Designing a nanobody against a Sphingomonas SGNH/GDSL hydrolase

The site on this SGNH/GDSL hydrolase family protein from Sphingomonas posed a mixed chemical problem. A binder had to cover exposed aromatic rings on a helix, satisfy the backbone of a neighboring strand, and accommodate the charges around both. All structures and binding outcomes here were computed, not measured in an assay.

Target: MLDCLLLGDSIATGIAAVLNAGGPICAVAARVGAGSGELAAQIAKAGPYPVTIVSMGTNDKRGSTGLDTNLANARMALGRARVLWVLPYDRRAAYSVTQVAFRFGDELIDLAGFATRDRIHPASYREVAAALPK

Starting nanobody: QVQLVETGGGSVQAGDSLTLSCAASERTDSILTMGWYRQVPGKEREPVAALYIGLGITNYADSVEGRFTISRDNAKNTMYLRMSSLKPEDTAVYYCAALYRISRGYVLFYWGQGTQVTVSS

Co-folded model of the target and the binder:
Amino acid sequence: MLDCLLLGDSIATGIAAVLNAGGPICAVAARVGAGSGELAAQIAKAGPYPVTIVSMGTNDKRGSTGLDTNLANARMALGRARVLWVLPYDRRAAYSVTQVAFRFGDELIDLAGFATRDRIHPASYREVAAALPK
Amino acid sequence: QVQLVETGGGSVQAGDSLTLSCAASERTDSILTMGWYRQVPGKEREPVAALYIGLGITNYADSVEGRFTISRDNAKNTMYLRMSSLKPEDTAVYYCAALYRISRGYVLFYWGQGTQVTVSS
């Protein structure tokens, strides 16, 4: 069993690439372009892990009605796992993710503290990965 | 260092009201979320209410919806929990909590010391 699970979107895949550069440390169920509606399927495919890192929200359309519900349902499905959320650059999506993290007492890292190349992706996934809580 | 200080706890009768206060020591523009948890001895802390700064969104636990109101005074760096129609099951230690973005992308979860609320039937 690997030490961690990466869920979510392209940002999770970028973080996973850095974490796994020296060999498989984390399982990866993330998909480039994934919206929050995919989280349930990603969790079901991957199974349980003691540590789960989730990046989600940037691919949910502004004004769509599923993000908060999908995040809460995904978090409930993760059970007692230690969960770390990666807040997207988009501030409305970031607040939705913060809402679930606060509700469940989860850990967070905020991409807004890192340089971006396009307001969606960090300029350096190495810097983001290095800042993850251990 | 951020400090959160709760005040306003105490003993009341069922049906009474109390208002809890949480004063934050500094850097309120770095707060992502402020809110309240409560804990009954022998049980895990549970979320009660949250205020998501920036968008002004509030959320409440089902058990307190309609009875509790969270609010914030930006000028005083103070958050309030107005609790009305209190019930014996609201008896708990209430903790102020906040999520701060301190440097770069680091987000820290800060806790207050807790304040006791006791509701007698």
């Amino acid at each position: 069993m690997l030490d961690c699970l990466l869920l979510g979107d392209s940002i999770a895949t970028g973080i996973a690439a850095v974490l796994n550069a020296g060999g498989p440390i984390c399982a990866v169920a993330a998909r480039v372009g994934a919206g929050s509606g995919e989280l349930a399927a990603q969790i079901a495919k991957a199974g349980p892990y003691p540590v789960t890192i989730v990046s989600m929200g940037t691919n949910d359309k502004r004004g769509s009605t599923g993000l908060d519900t999908n995040l809460a349902n995904a978090r409930m499905a993760l059970g007692r796992a230690r969960v770390l959320w990666v807040l997207p650059y988009d501030r409305r999506a970031a607040y939705s993710v913060t809402q679930v993290a606060f509700r469940f007492g989860d850990e967070l890292i905020d991409l807004a503290g890192f340089a971006t190349r396009d307001r969606i992706h960090p300029a350096s996934y190495r810097e983001v990965a290095a800042a993850l809580p251990k | 260092q951020v400090q959160l200080v709760e005040t306003g706890g105490g003993s009341v009768q069922a049906g009474d009201s109390l208002t809890l206060s949480c004063a934050a020591s500094e850097r309120t523009d770095s707060i992502l979320t402020m809110g309240w948890y409560r804990q009954v001895p022998g049980k895990e802390r549970e979320p009660v209410a949250a205020l998501y700064i920036g968008l002004g969104i509030t959320n409440y636990a089902d058990s307190v919806e309609g009875r509790f109101t969270i609010s914030r005074d930006n000028a005083k760096n103070t958050m309030y929990l107005r609790m009305s129609s209190l019930k014996p099951e609201d008896t708990a230690v209430y903790y102020c909590a906040a999520l701060y973005r301190i440097s770069r992308g680091y987000v820290l979860f800060y806790w207050g010391q807790g304040t006791q609320v006791t509701v007698s039937s």

Numbering is sequential along each chain, not by an antibody scheme, and residues are the binder's unless called the target's. Initially, T33, Y37, A50, A97, L99 and F109 surrounded target F102, while CDR3 also ran along target L108 and D110.

The first candidate was L32F/G35V in CDR1, where L32 grazed target L87 and D110, and G35 grazed target F102. Placed in the starting design, the pair shifted predicted binding very unfavorably. No reliable pose emerged, and neither mutation could yet be blamed alone.

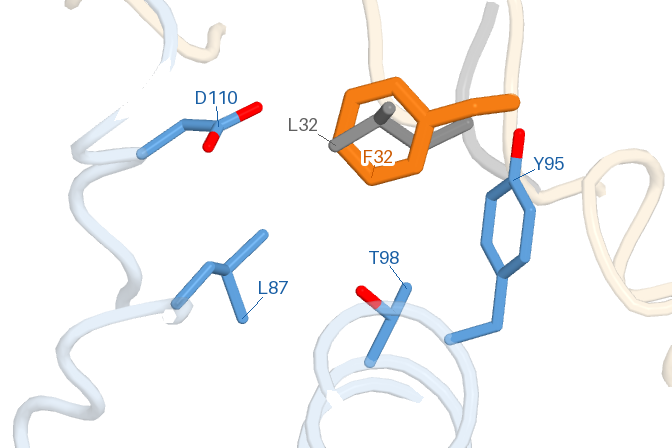
L32F laid onto the earlier pose, with the old side chain gray, the new one orange, and target L87, Y95, T98 and D110 blue. These views use one predicted model apiece and draw its polar contacts as dashes; only those that persist from model to model count as bonds in the text.

R101S replaced a CDR3 arginine that formed a salt bridge with target D110. Set against the running best, the variant was modelled as an equivalent binder. Serine hydrogen-bonded to the same aspartate, suggesting that the charge was dispensable. Elsewhere, N59 lost its hydrogen bond to target Q99.

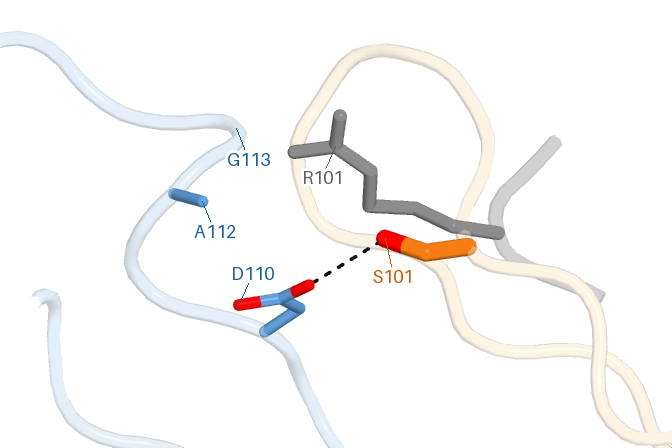
R101S beside target D110, A112 and G113.

N59V changed the CDR2 asparagine that hydrogen-bonded to target Q99. The variant was predicted to bind far worse and could not be placed with confidence. Since the previous candidate had lost that bond harmlessly, valine's branched shape may have been the trouble.

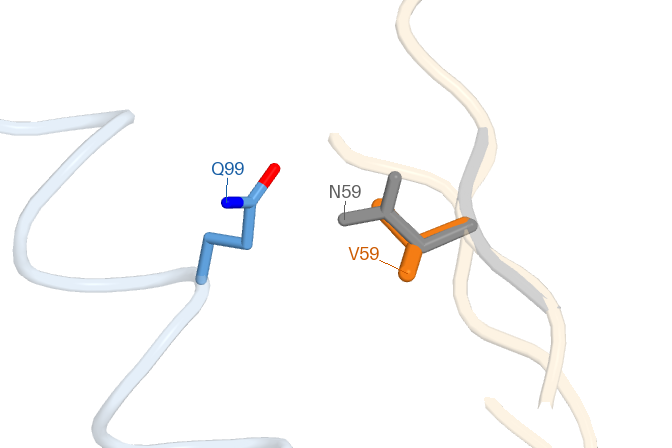
N59V laid onto the earlier pose near target Q99.

L32G removed the side chain that brushed target L87 and D110. The short version: likely worse binding. The pose was uncertain, but glycine may have left a gap or loosened CDR1.

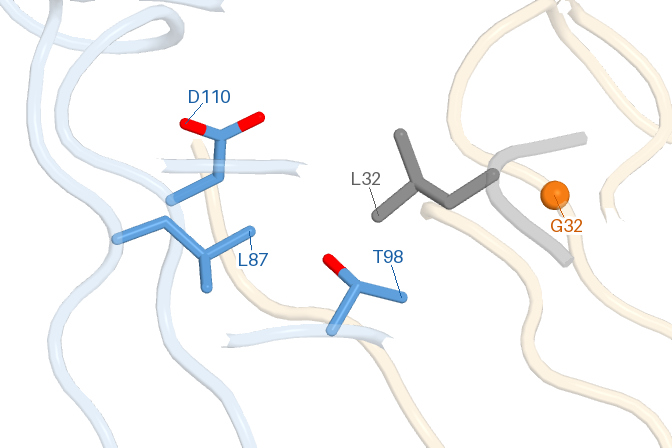
L32G with target L87, T98 and D110.

G35Y put a ring where glycine had lightly contacted target F102. It probably impaired binding severely. No dependable pose resulted, and a plausible reading is that tyrosine took space the target's ring needed.

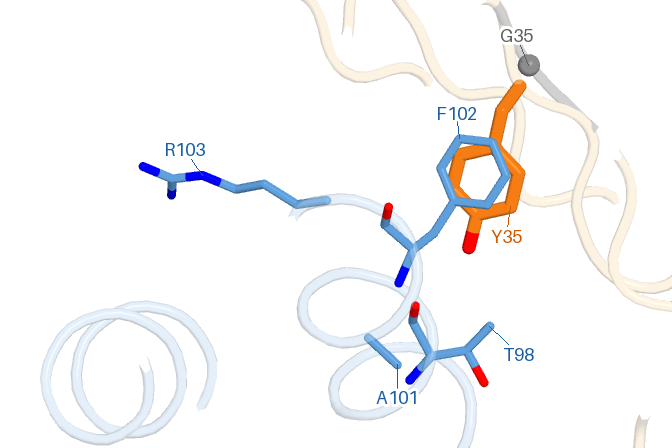
G35Y laid onto the earlier pose near target T98, A101, F102 and R103.

L99V/V107P altered CDR3, where L99 rested against target F102 and both residues met target L108. The computed outcome, relative to the running best, was a large loss, with no convincing pose. Valine shortens the reach and proline removes a backbone NH useful for strand pairing, so either could have contributed.

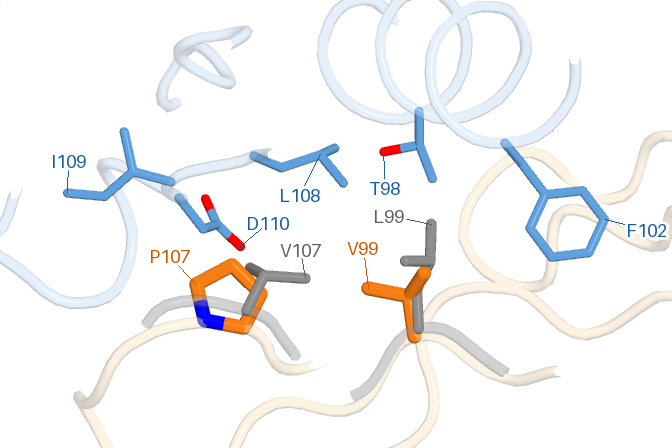
L99V/V107P laid onto the earlier pose near target F102, L108 and D110.

G35N gave a polar side chain to the glycine bordering target F102. Placed in the running best, it shifted predicted binding sharply for the worse, leaving no credible pose. With both an amide and a ring disfavored, the likely issue was room or a backbone shape that needed glycine.

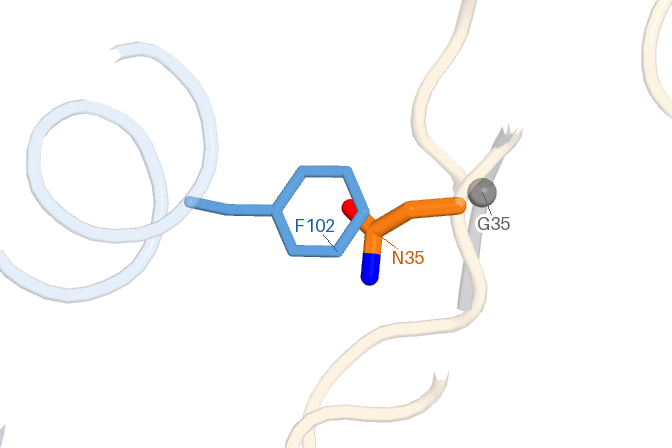
G35N laid onto the earlier pose near target F102.

L32F alone enlarged the leucine that skimmed target L87 and D110. Against the running best, still the starting sequence, it was modelled as a much stronger binder and was carried forward. The ring settled against target L87, T98 and L108, apparently filling a hydrophobic patch between helix and strands. This pointed to G35V as the liability in the first candidate.

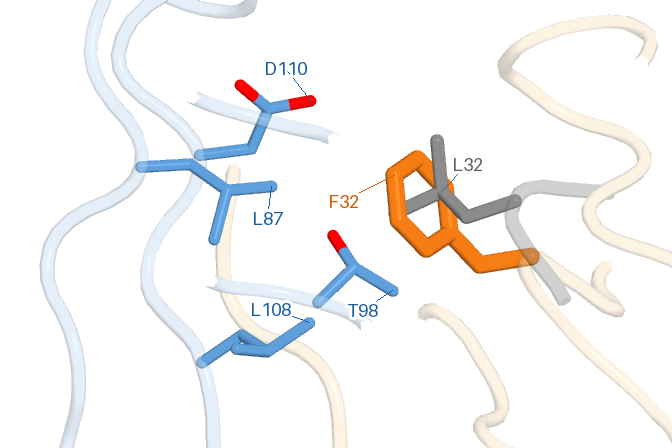
L32F with target L87, T98, L108 and D110.

R104Y/Y106Q came next, in CDR3. R104 had a salt bridge to target E127, a hydrogen bond to the backbone of target G113, and contact with target F114. Y106 lay against target L84, E107 and P133, hydrogen-bonding to that glutamate. The variant was predicted to bind much worse. Y104 kept only target F114, Q106 bonded instead to the backbone of target A131, and F32 lost much of its packing. Either mutation might have unsettled the interface.

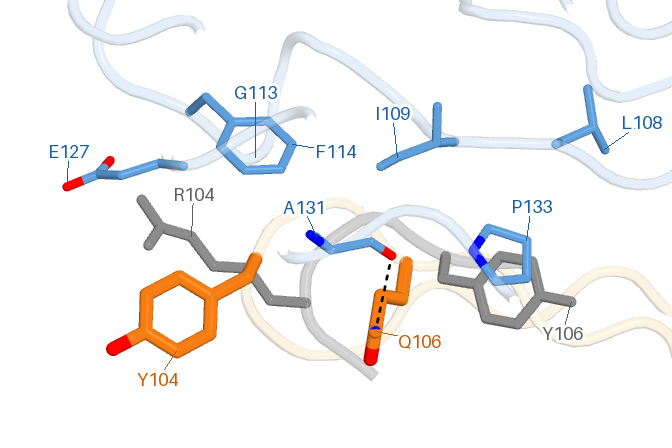
R104Y/Y106Q with target G113, F114, E127, A131 and P133.

V107Y/L108R changed a valine that met target L108 through both packing and backbone pairing, and the binder's own L108, which touched target E107. In short, binding was likely better, and both were kept. Y107 preserved the valine's contacts, while R108 lay against target E107, though near the like charge of target R82. A broader ring or attraction to the glutamate could explain the gain, but neither mutation was tried alone.

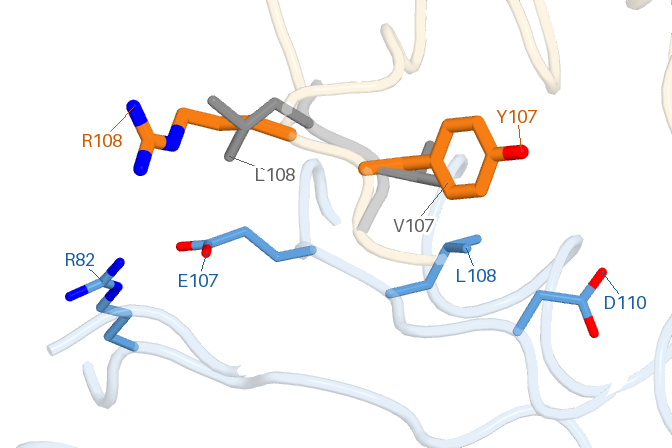
V107Y/L108R with target R82, E107, L108 and D110.

I53V trimmed a CDR2 residue that had no persistent target contact in the running best. It probably made no difference to binding. Valine made no lasting contact either, presumably the reason.

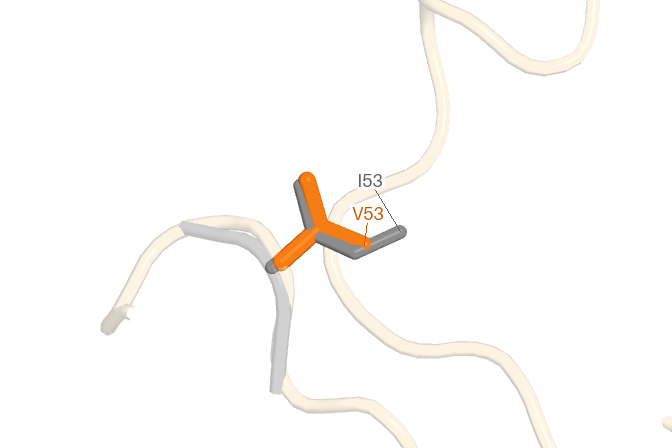
I53V, with no target residue near enough to draw.

L55F replaced a CDR2 leucine lying across target R91, A94, Y95 and T98. Compared with the running best, the computed outcome was a gain, and the mutation was retained. Phenylalanine touched the same residues, so the contacts alone did not explain this, though a flat ring may have covered the helix better.

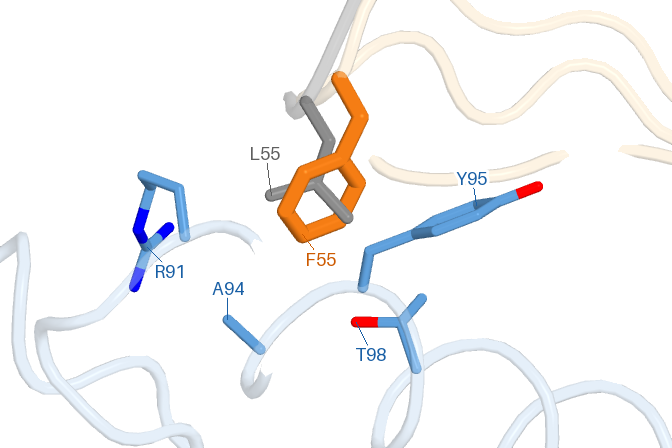
L55F with target R91, A94, Y95 and T98.

A97M/L99I changed CDR3 residues that both flanked target F102. Placed in the running best, the pair left predicted binding where it was and was not adopted. Both still met that ring, and I99 also reached target L108, suggesting some tolerance for other hydrophobic shapes here.

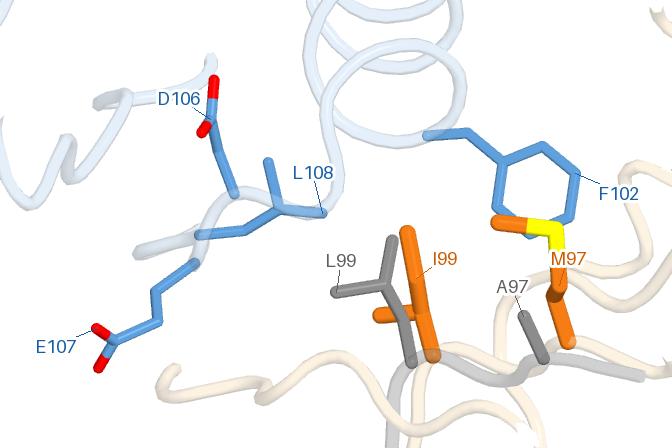
A97M/L99I with target F102, D106, E107 and L108.

Y52H swapped the CDR2 tyrosine resting on target Y95, T98 and Q99. The variant was modelled as equivalent to the running best. Histidine lost target T98 but held the others, so a smaller ring apparently sufficed.

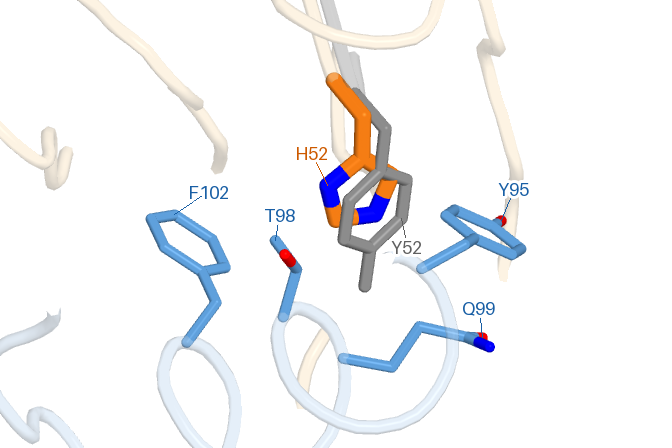
Y52H with target Y95, T98, Q99 and F102.

N59A removed an amide that by now hydrogen-bonded to target Y95. The variant was expected to bind about as well. Alanine made no stable contact, supporting the idea that valine's shape, more than a missing bond, caused the earlier loss, although the background had changed.

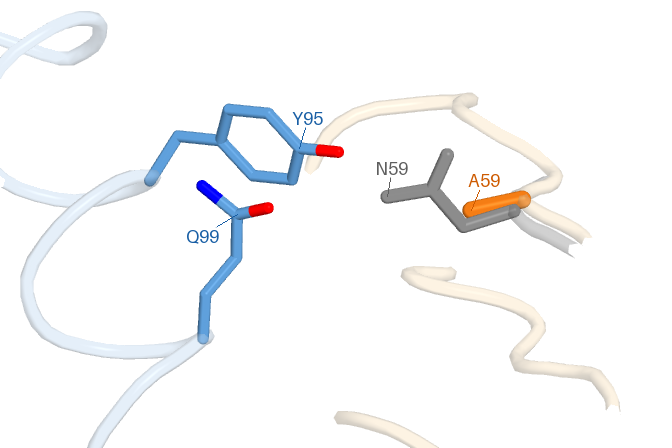
N59A with target Y95 and Q99.

Y52F took the hydroxyl off the ring contacting target Y95, T98 and Q99. The short version: likely no change. Those contacts all persisted, implying that the hydroxyl added little.

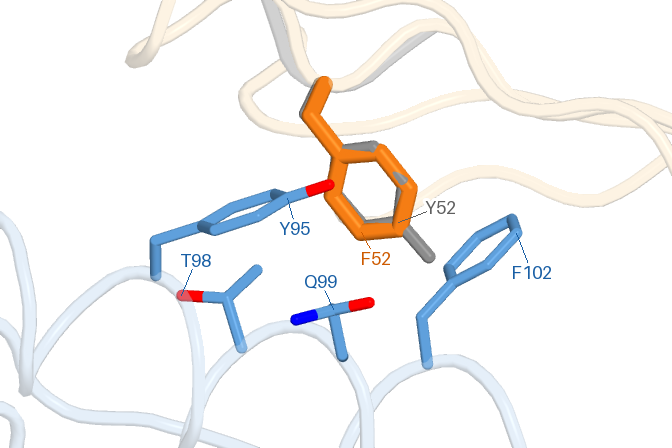
Y52F with target Y95, T98, Q99 and F102.

M34F altered a CDR1 methionine in marginal contact with target F102. It probably had no effect on binding. Phenylalanine stayed just as peripheral, which may be why, and Y37 lost its contacts with target R103 at no evident cost.

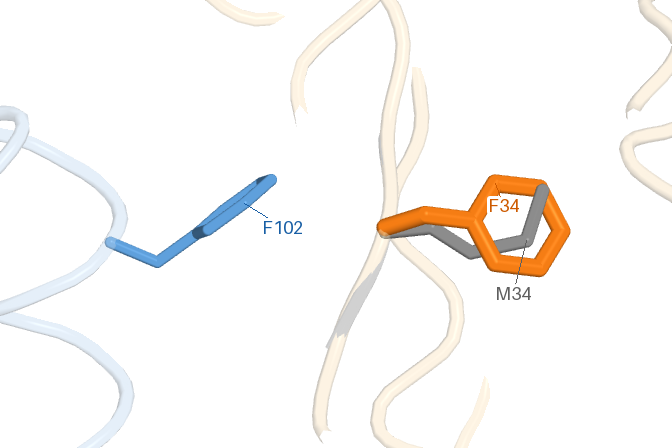
M34F near target F102.

R104Y alone replaced the arginine engaging target G113, F114 and E127. Against the running best, the predicted outcome was a wash. Tyrosine gave up the salt bridge but kept the hydrogen bond to target G113 and packing against target F114. That made Y106Q the likelier cause of the earlier paired loss, though it was never tested alone.

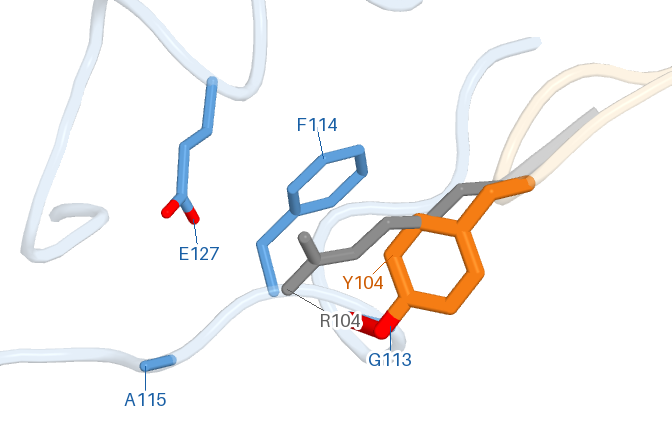
R104Y with target G113, F114, A115 and E127.

The overall best was L32F/L55F/V107Y/L108R, which had a confidently modelled interface and was predicted to bind far better than the start.

Final sequence: QVQLVETGGGSVQAGDSLTLSCAASERTDSIFTMGWYRQVPGKEREPVAALYIGFGITNYADSVEGRFTISRDNAKNTMYLRMSSLKPEDTAVYYCAALYRISRGYYRFYWGQGTQVTVSS

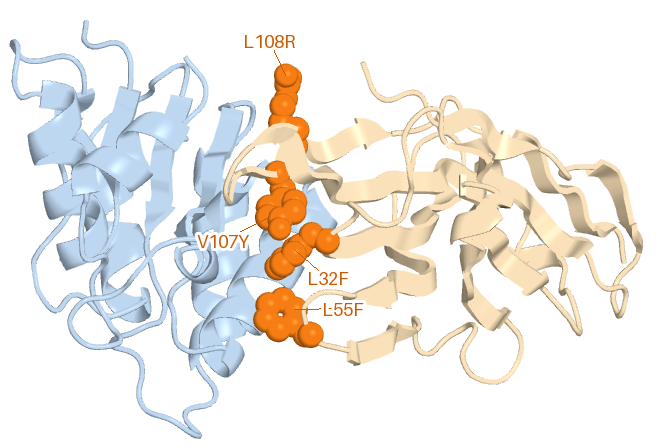
The final complex, with the target pale blue, the binder pale orange, and side chains differing from the start as orange spheres.

For this target, the predictions favored a largely hydrophobic cup around target F102, built from T33, Y37, A50, A97, L99 and F109, with glycine left at binder position 35. They rewarded phenylalanine at 32, reaching target L87, T98 and L108, and at 55, covering the helix around target Y95. Along the strand, they favored backbone pairing through G105 and Y107, the Y107/R108 combination, and probably tyrosine at 106. Each ring tried at binder position 52 served, and the salt bridges from R101 and R104 and the hydrogen bond from N59 each looked optional. The changes they advised against were a side chain at 35, glycine at 32, valine at 59, and the pairs L99V/V107P and R104Y/Y106Q.